# Mutations in an antibody Fv against phosphocarrier protein HPr

The binder, an antibody Fv, covers a surface of the phosphocarrier protein HPr from Bacillota that runs from a largely hydrophobic patch of helices to a more polar region of strands and loops. The light chain lies over the helices, while the heavy chain reaches from their edge across the strands.

Target: MVEEKVIIVNDEGLHARPAARYLQEAIKYQCDITLIKDNVEYDGKSILSILSMGAFKGSEITIRCNGDDEKAALENLKDFIENELH

Starting design: VH: QVQLVQSGAEVKKPGASVKVSCKASGYNAINADFHWVRQAPGQGLEWMGRIYRFVPEPKYAPRLQDRVTMTRDTSTSTVYMELSSLRSEDTAVYYCARQGGDSMEYWGQGTTVTVSS VL: DVVMTQSPLSLPVTLGQPASISCKSSQSLLYDDEFNILNWFQQRPGQSPRRLIYWASDRSSGVPDRFSGSGSGTDFTLKISRVEAEDVGVYYCMQSLEAPHTFGQGTRLEIK

This is the structural model for those sequences.
């Protein structure tokens, strides 16, 4: 199991089209992906779960990955959120 | 890579119970939401309920909630659906399905349950 | 409960011709002003259902691009641009916005 914190930097946060783009990346990985905000866990592969987080610009979230591809998933999803989410 | 394998066909009498198993293989396949869906002969699909990855309480279809129980055993990578007080109209193929994204991406092969006197 | 209504219920199609299936919901399926929480499934004879489309218009992995979904709110359409013999089966729309999740009645596609 691996995890890292990331700060949401895009204007819309994990909402609307950015949330869809994030999810399309996340479902490529076999490992479990959990997003954590304010000590509440969310399914990182469910759009309704992600949207319920209320993760806006400036929100700190933790990406937790657990599985065979956990390191690749964490690296790529953190990079995606920091650099490619728009 | 996720595969769902269900238990074999069952023949039951009215008033009995049935418990169908669904073994999820693949890495961390059990760590997801699972649904049960049934299909009576020649009929459409009926959603029965859902067990959640992070929420302990299942959600059941209102017309079945008094008779259905869904459980998860992480140690055996298996989900279960138990339907009690069986009636002839419960004759159906019962499917388990694993959530992928926002809906049922992976489906078991189905389990035929026949309720006859 | 959200009622899902499909039409037609029976759809005979000539090989190579297009097919179109309508699905209407009794309530809007639009979430967060962006996502229509509507799915399409294919069930071939004797098989388990297979997801084709999610979010009204996004194809699942491995689904041919001759399948397309469209629509928003309460009105949705599944299209097959060129029907092939392997497309025979029953097609279901399903909303997964609210529990209980509900399916349309199914549309039986047949080659005539």
């Amino acid at each position: 199991m691996v995890e890292e914190k990331v700060i949401i930097v895009n204007d819309e946060g994990l909402h609307a089209r950015p949330a869809a783009r994030y999810l399309q990346e996340a479902i490529k990985y076999q490992c479990d992906i959990t997003l954590i905000k304010d000590n509440v866990e969310y399914d990182g592969k469910s759009i309704l779960s992600i949207l319920s987080m209320g993760a806006f610009k400036g929100s700190e979230i933790t990406i937790r990955c657990n599985g065979d591809d956990e390191k690749a998933a964490l690296e790529n999803l953190k990079d995606f959120i920091e650099n490619e989410l728009h | 890579q996720v595969q769902l394998v269900q238990s074999g066909a069952e023949v039951k009498k009215p008033g009995a119970s049935v418990k169908v198993s669904c073994k999820a293989s693949g890495y961390n396949a059990i760590n997801a939401d699972f649904h049960w869906v049934r299909q009576a002969p020649g009929q459409g699909l009926e959603w029965m309920g859902r067990i959640y990855r992070f929420v302990p309480e299942p959600k059941y279809a209102p017309r079945l909630q008094d008779r259905v129980t869904m459980t998860r055993d992480t140690s055996t990578s298996t989900v279960y659906m138990e339907l009690s007080s069986l009636r002839s109209e419960d004759t159906a193929v019962y499917y388990c399905a694993r959530q992928g994204g926002d809906s049922m991406e992976y489906w078991g092969q189905g389990t035929t349950v026949t309720v006859s006197s | 409960d959200v009622v899902m209504t499909q039409s037609p219920l029976s759809l005979p199609v000539t090989l190579g011709q297009p097919a179109s299936i309508s699905c209407k919901s009794s309530q809007s399926l639009l979430y967060d002003d962006e996502f229509n929480i509507l799915n399409w499934f294919q069930q071939r004879p004797g098989q388990s259902p297979r997801r084709l489309i999610y979010w009204a218009s996004d194809r699942s992995s491995g689904v041919p691009d001759r399948f397309s979904g469209s629509g928003s709110g309460t009105d949705f359409t599944l299209k097959i641009s060129r029907v092939e013999a392997e497309d025979v089966g029953v097609y279901y729309c399903m909303q997964s916005l609210e529990a209980p999740h509900t399916f349309g009645q199914g549309t039986r596609l047949e080659i005539k």

All structures and effects on binding described here are computational predictions, not measurements. Numbering is sequential along each chain and follows no antibody scheme. Binder residues are prefixed heavy or light, and all others belong to the target.

In the starting model, light Y31, light F35, light I37 and light W55 together cover A20, L23, I47, L48 and L51. Heavy D102 hydrogen bonds to the backbone of I47 and L48, and heavy Y27, heavy R53 and heavy F54 meet the strands. Each variant is built on the running best and compared with it.

## Light D58T

With light D58T introduced, predicted affinity rises sharply. In CDR-L2, the aspartate only grazes Q24, and the threonine only grazes I27. Removing a charge beside a partly hydrophobic helix may help, and light F35 gains packing on L23, but the direct contacts do not explain so large an effect. The mutation is carried forward.

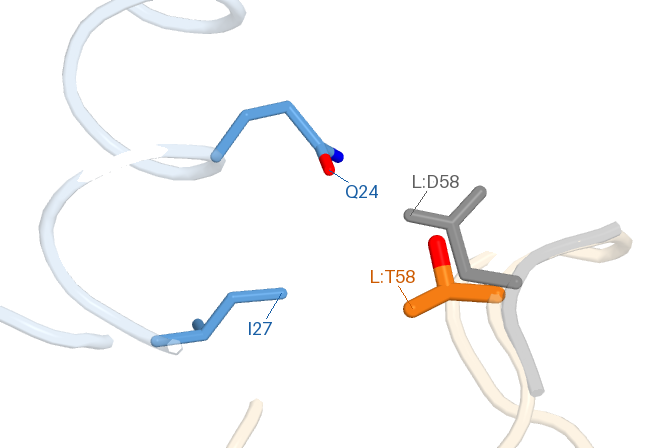
Light D58T near Q24 and I27, with the old binder laid onto the new pose, the old side chain gray, the new one orange and target residues blue. Each close-up shows one of several predicted models, with close polar atoms joined by dashes; the text goes by what most predictions agree on, which may be fewer bonds.

## Heavy G101D + light E34Y + light L97W

When heavy G101D + light E34Y + light L97W is introduced, predicted binding is weakened. Heavy D101 brushes I27 as well as K45, light Y34 keeps the glutamate's packing on A16, R17 and A20, and light W97 rests against L48, which the leucine scarcely reaches. The added contact brings no net benefit, and no single mutation can be blamed.

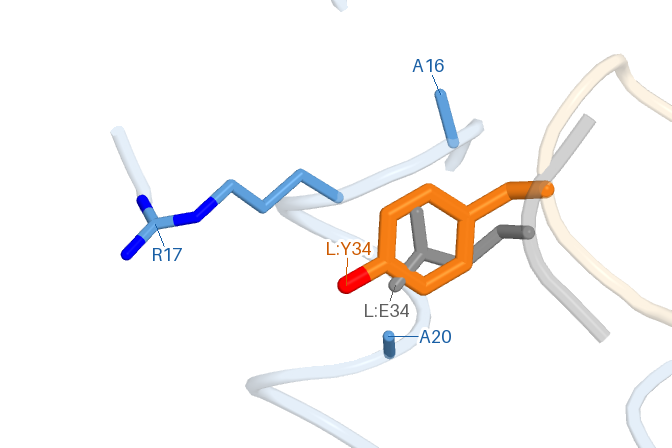
Light E34Y beside A16, R17 and A20.

## Heavy D102M

With heavy D102M, the binder is predicted to hold the target far less firmly. This CDR-H3 aspartate hydrogen bonds to S46 and the I47 backbone at the start of a helix, where exposed amide groups typically suit a carboxylate. Methionine has no reliably modelled placement, probably because it cannot replace those bonds.

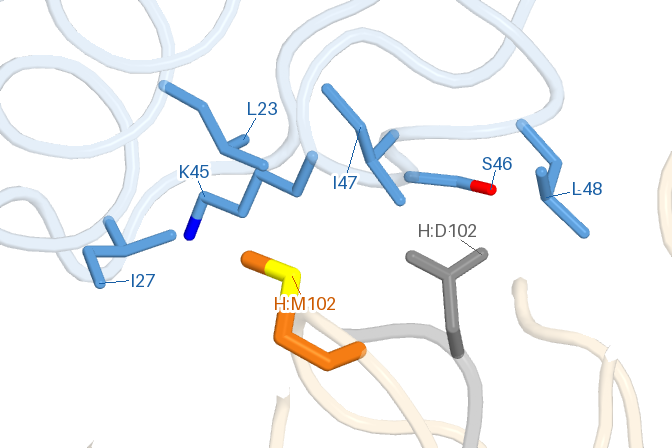
Heavy D102M with nearby target residues, including S46, I47 and L48.

## Heavy G101R

Binding is evaluated for heavy G101R, which is predicted to hurt it severely. The glycine lightly contacts K45, whereas the arginine lies against I27, and the neighbouring heavy D102 shifts its packing from L48 to I47. The loop may need glycine's small size or backbone freedom to seat properly.

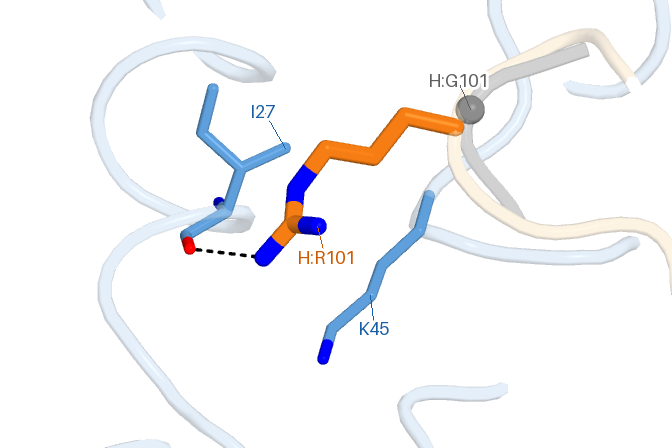
Heavy G101R near I27 and K45.

## Heavy N28R

With heavy N28R introduced, computed affinity falls. In CDR-H1, the asparagine's hydrogen bond and packing with target D32 give way to a salt bridge with that residue and packing on N66. Although the charges are complementary, a long, flexible side chain may fit here less well than a short polar one.

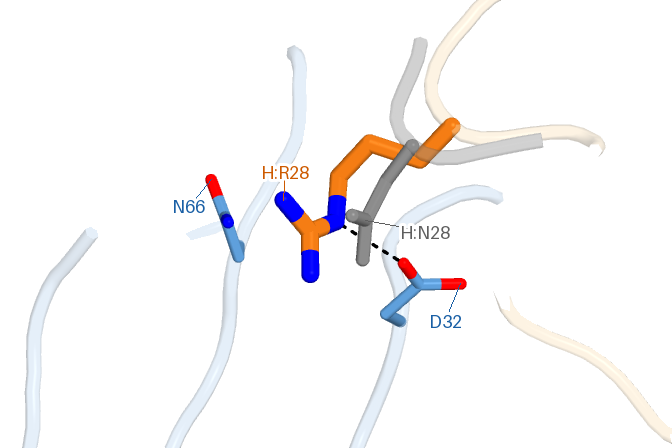
Heavy N28R beside target D32 and N66.

## Heavy N28S + light Y31V + light F35I

When heavy N28S + light Y31V + light F35I is introduced, predicted binding is greatly improved. Heavy S28 preserves the hydrogen bond to target D32. In CDR-L1, light V31 contacts I47 and L51, where the tyrosine contacts L48 and L51. Light I35 retains A20 and I47 but gives up A19 and L23. Compact aliphatic side chains may settle more easily against the helices, though this variant cannot apportion the gain. All three mutations are carried forward.

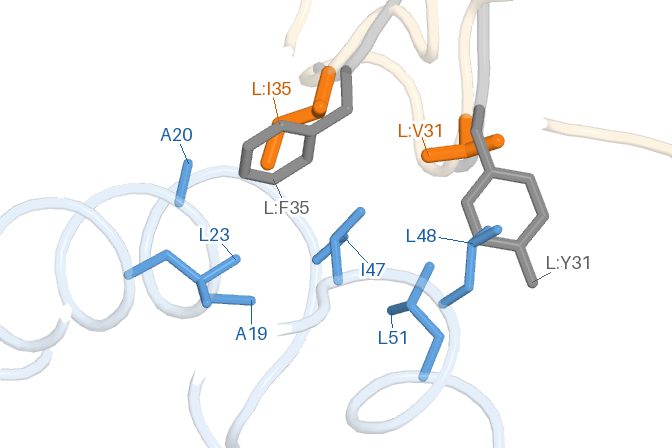
Light F35I and light Y31V against A19, A20, L23, I47, L48 and L51.

## Light E34L

With light E34L, the modelled binder holds the target less firmly. Leucine keeps A16 and R17 but loses A20, and light V31 loses its packing on I47 and L51. A polar side chain may be better suited to a position next to the charged R17.

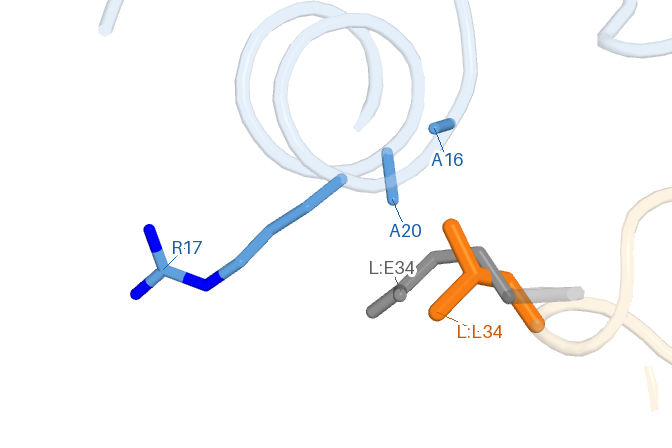
Light E34L beside A16, R17 and A20.

## Light I35F

The reversion light I35F neither helps nor hurts predicted binding. Phenylalanine adds A19 and L23 to the isoleucine's contacts, while a salt bridge between heavy R98 and target D32 disappears. Either hydrophobic residue appears adequate, and the running best keeps isoleucine.

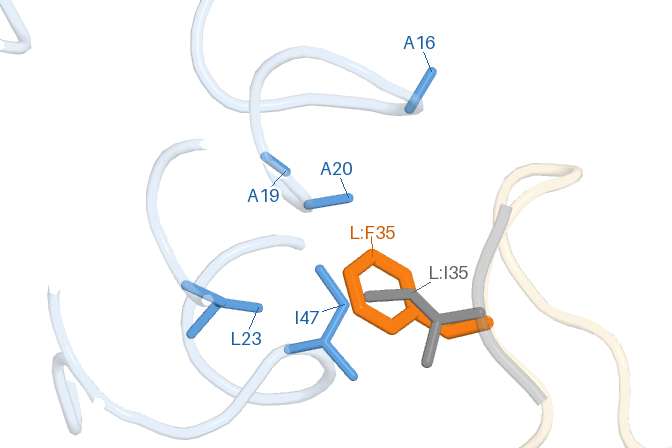
Light I35F among A16, A19, A20, L23 and I47.

## Heavy S28N

With heavy S28N introduced, predicted affinity holds steady. Both residues hydrogen bond to target D32, and the asparagine's extra packing there brings no evident advantage, so serine stays. The two neutral reversions point to light Y31V as the likeliest source of the triple mutation's gain, although it is not tested alone.

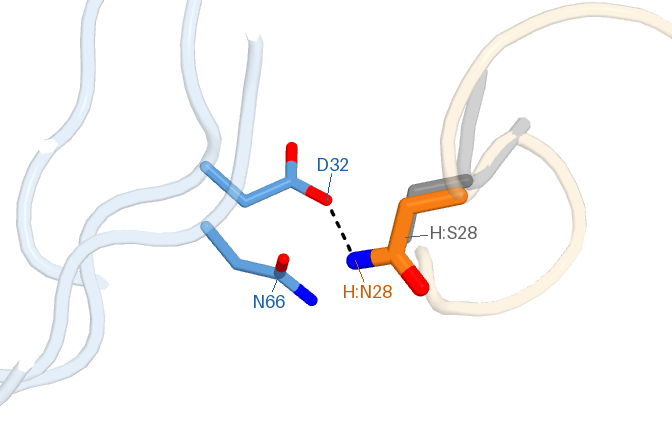
Heavy S28N near target D32 and N66.

## Heavy S28T + light E34L + light L97D

When heavy S28T + light E34L + light L97D is introduced, computed binding is greatly weakened. Heavy T28 keeps the bond to target D32 and adds packing on N66, light L34 again loses A20, and light D97, like the leucine, only skims L48. Light E34L is already unfavorable alone. A carboxylate near the hydrophobic L48 may add to the penalty, but its share is not isolated.

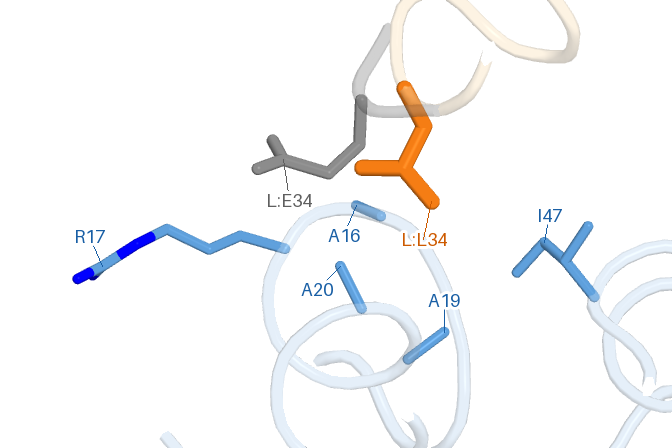
Light E34L with A16, R17, A19, A20 and I47.

## Heavy G101P

With heavy G101P, the binder is expected to hold the target much less firmly. In place of glycine's slight contact with K45, the proline residue packs against I27 and makes a backbone hydrogen bond with I47. However, heavy D102 loses its bond to the L48 backbone. As with arginine, replacing the glycine seems to disturb the adjacent aspartate.

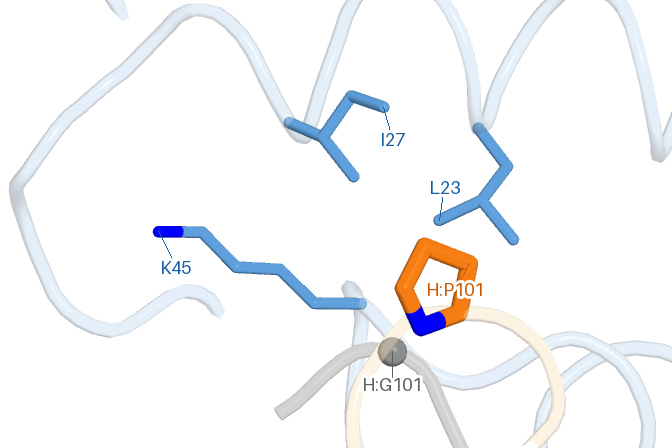
Heavy G101P near L23, I27 and K45.

## Heavy V55R

Binding is evaluated for heavy V55R, which is predicted neither to help nor to hurt. Neither residue makes a persistent target contact from this CDR-H2 position, which probably explains the tolerance. Valine is retained.

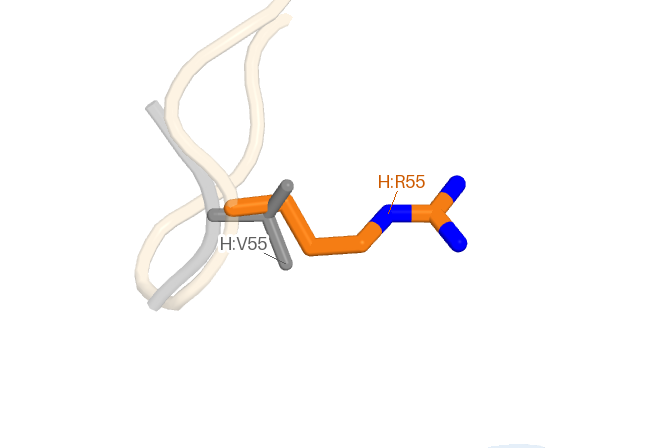
Heavy V55R, with no target residue close enough to draw.

## Light E34Q

With light E34Q introduced, modelled affinity stays about the same, and glutamate is kept. Like leucine, glutamine contacts A16 and R17 and loses A20, so that loss alone cannot explain the leucine result. Polarity appears to matter more here than negative charge.

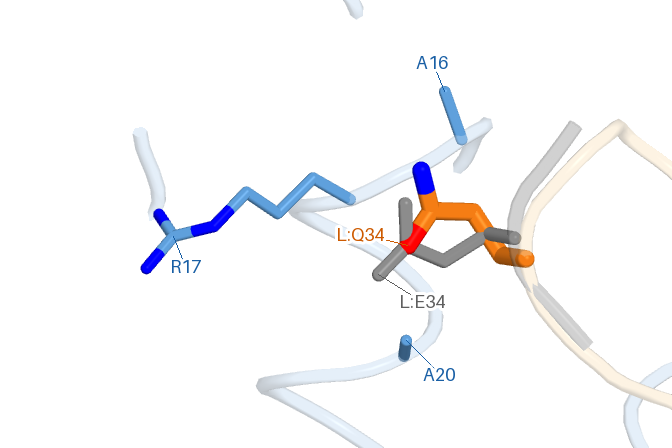
Light E34Q beside A16, R17 and A20.

## Heavy D102N

When heavy D102N is introduced, predicted binding is severely weakened. The hydrogen bonds to S46 and the backbone of I47 and L48 vanish, leaving only glancing contacts with L23, K45 and I47. Heavy D33 also comes close to the like-charged D43. Because asparagine nearly matches aspartate in size, this result and the methionine variant suggest that the site needs the carboxylate itself.

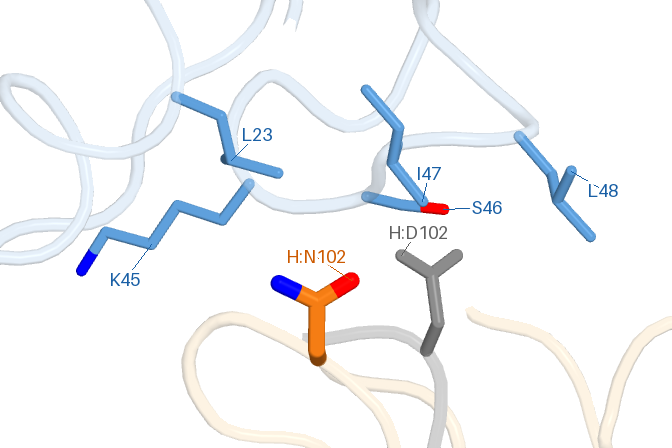
Heavy D102N with L23, K45, S46, I47 and L48.

## Light Y54R

With light Y54R, the binder is predicted to hold the target about as firmly. The framework tyrosine hardly reaches I27, whereas arginine packs against it. The closer contact yields no clear benefit, and the mutation is not kept.

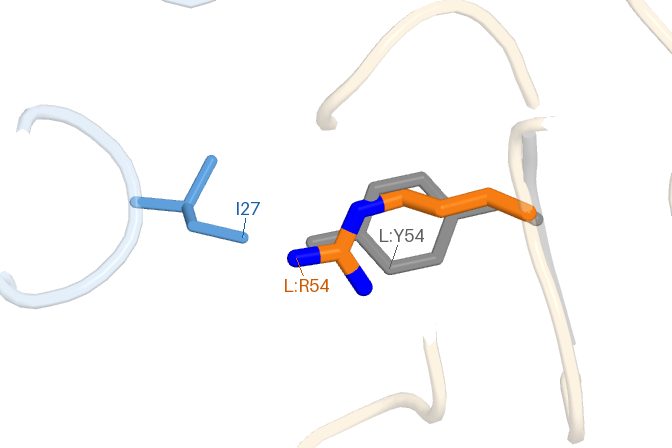
Light Y54R next to I27.

## Heavy A29F

Heavy A29F neither helps nor hurts computed binding. Neither side chain engages the target consistently. The neighbouring heavy S28 loses its hydrogen bond to target D32, which suggests that this bond is dispensable. Alanine is retained.

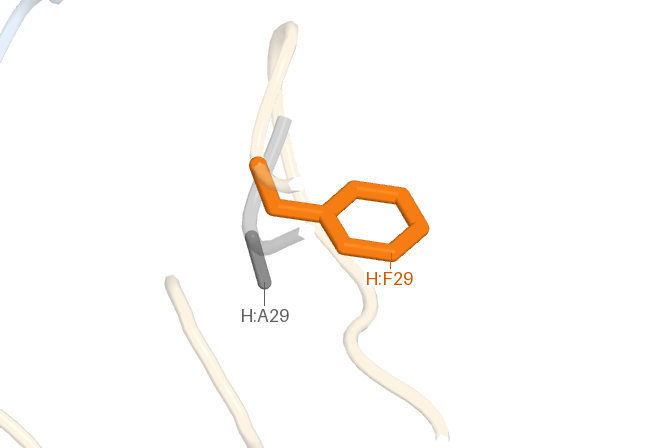
Heavy A29F, with no target residue near enough to show.

## Heavy F54L

With heavy F54L introduced, predicted affinity falls. Both side chains lie against E41 and Y42, so the local contacts do not explain the decline. An aromatic ring may cover the strand surface better, and the loss of the bond between heavy D102 and the L48 backbone may contribute.

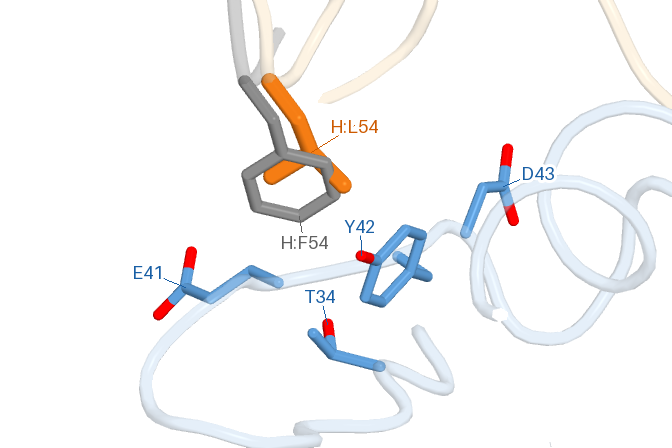
Heavy F54L beside T34, E41, Y42 and D43.

## Heavy G100H

When heavy G100H is introduced, predicted binding is improved. Glycine has no stable target contact, whereas histidine packs against I27. Elsewhere, light V31 replaces light I37 on L48, and heavy R98 loses its salt bridge to target D32. The ring plausibly covers hydrophobic surface without displacing heavy D102. The mutation is carried forward.

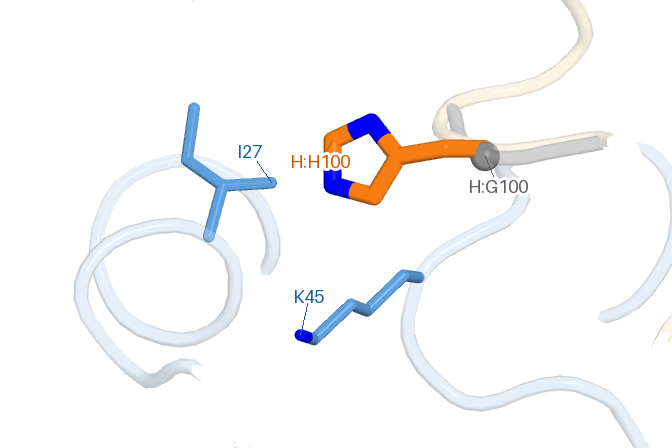
Heavy G100H near I27 and K45.

## Resulting design

The overall best carries heavy N28S + heavy G100H + light Y31V + light F35I + light D58T. It is predicted to bind far better than the starting design, and its interface is modelled with confidence.

Final design: VH: QVQLVQSGAEVKKPGASVKVSCKASGYSAINADFHWVRQAPGQGLEWMGRIYRFVPEPKYAPRLQDRVTMTRDTSTSTVYMELSSLRSEDTAVYYCARQHGDSMEYWGQGTTVTVSS VL: DVVMTQSPLSLPVTLGQPASISCKSSQSLLVDDEINILNWFQQRPGQSPRRLIYWASTRSSGVPDRFSGSGSGTDFTLKISRVEAEDVGVYYCMQSLEAPHTFGQGTRLEIK

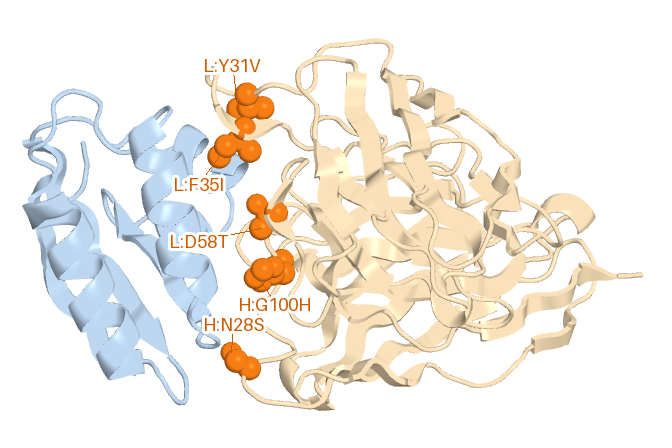
The final complex, with the target pale blue, the binder pale orange and side chains that differ from the start as orange spheres.

## What the predictions favor

Above all, the predictions favor aspartate at heavy 102, bonded to S46 and the backbone of I47 and L48, with glycine beside it at heavy 101. Histidine at heavy 100 is a productive way to reach I27.

Over the helices, they favor a hydrophobic residue at light 35 and probably a compact one at light 31, with glutamate or glutamine at light 34. Threonine is strongly preferred to aspartate at light 58 and hydrogen bonds to Q24 in the final model. Over the strands, they favor phenylalanine at heavy 54 and serine or asparagine at heavy 28. Heavy Y27, heavy R53 and light W55 also form part of the interface, but their preferences are untested.

The changes to avoid are replacement of heavy G101 or heavy D102, arginine at heavy 28, and leucine at light 34 or heavy 54. New contacts that come at the expense of the heavy D102 hydrogen bonds appear to be a poor trade.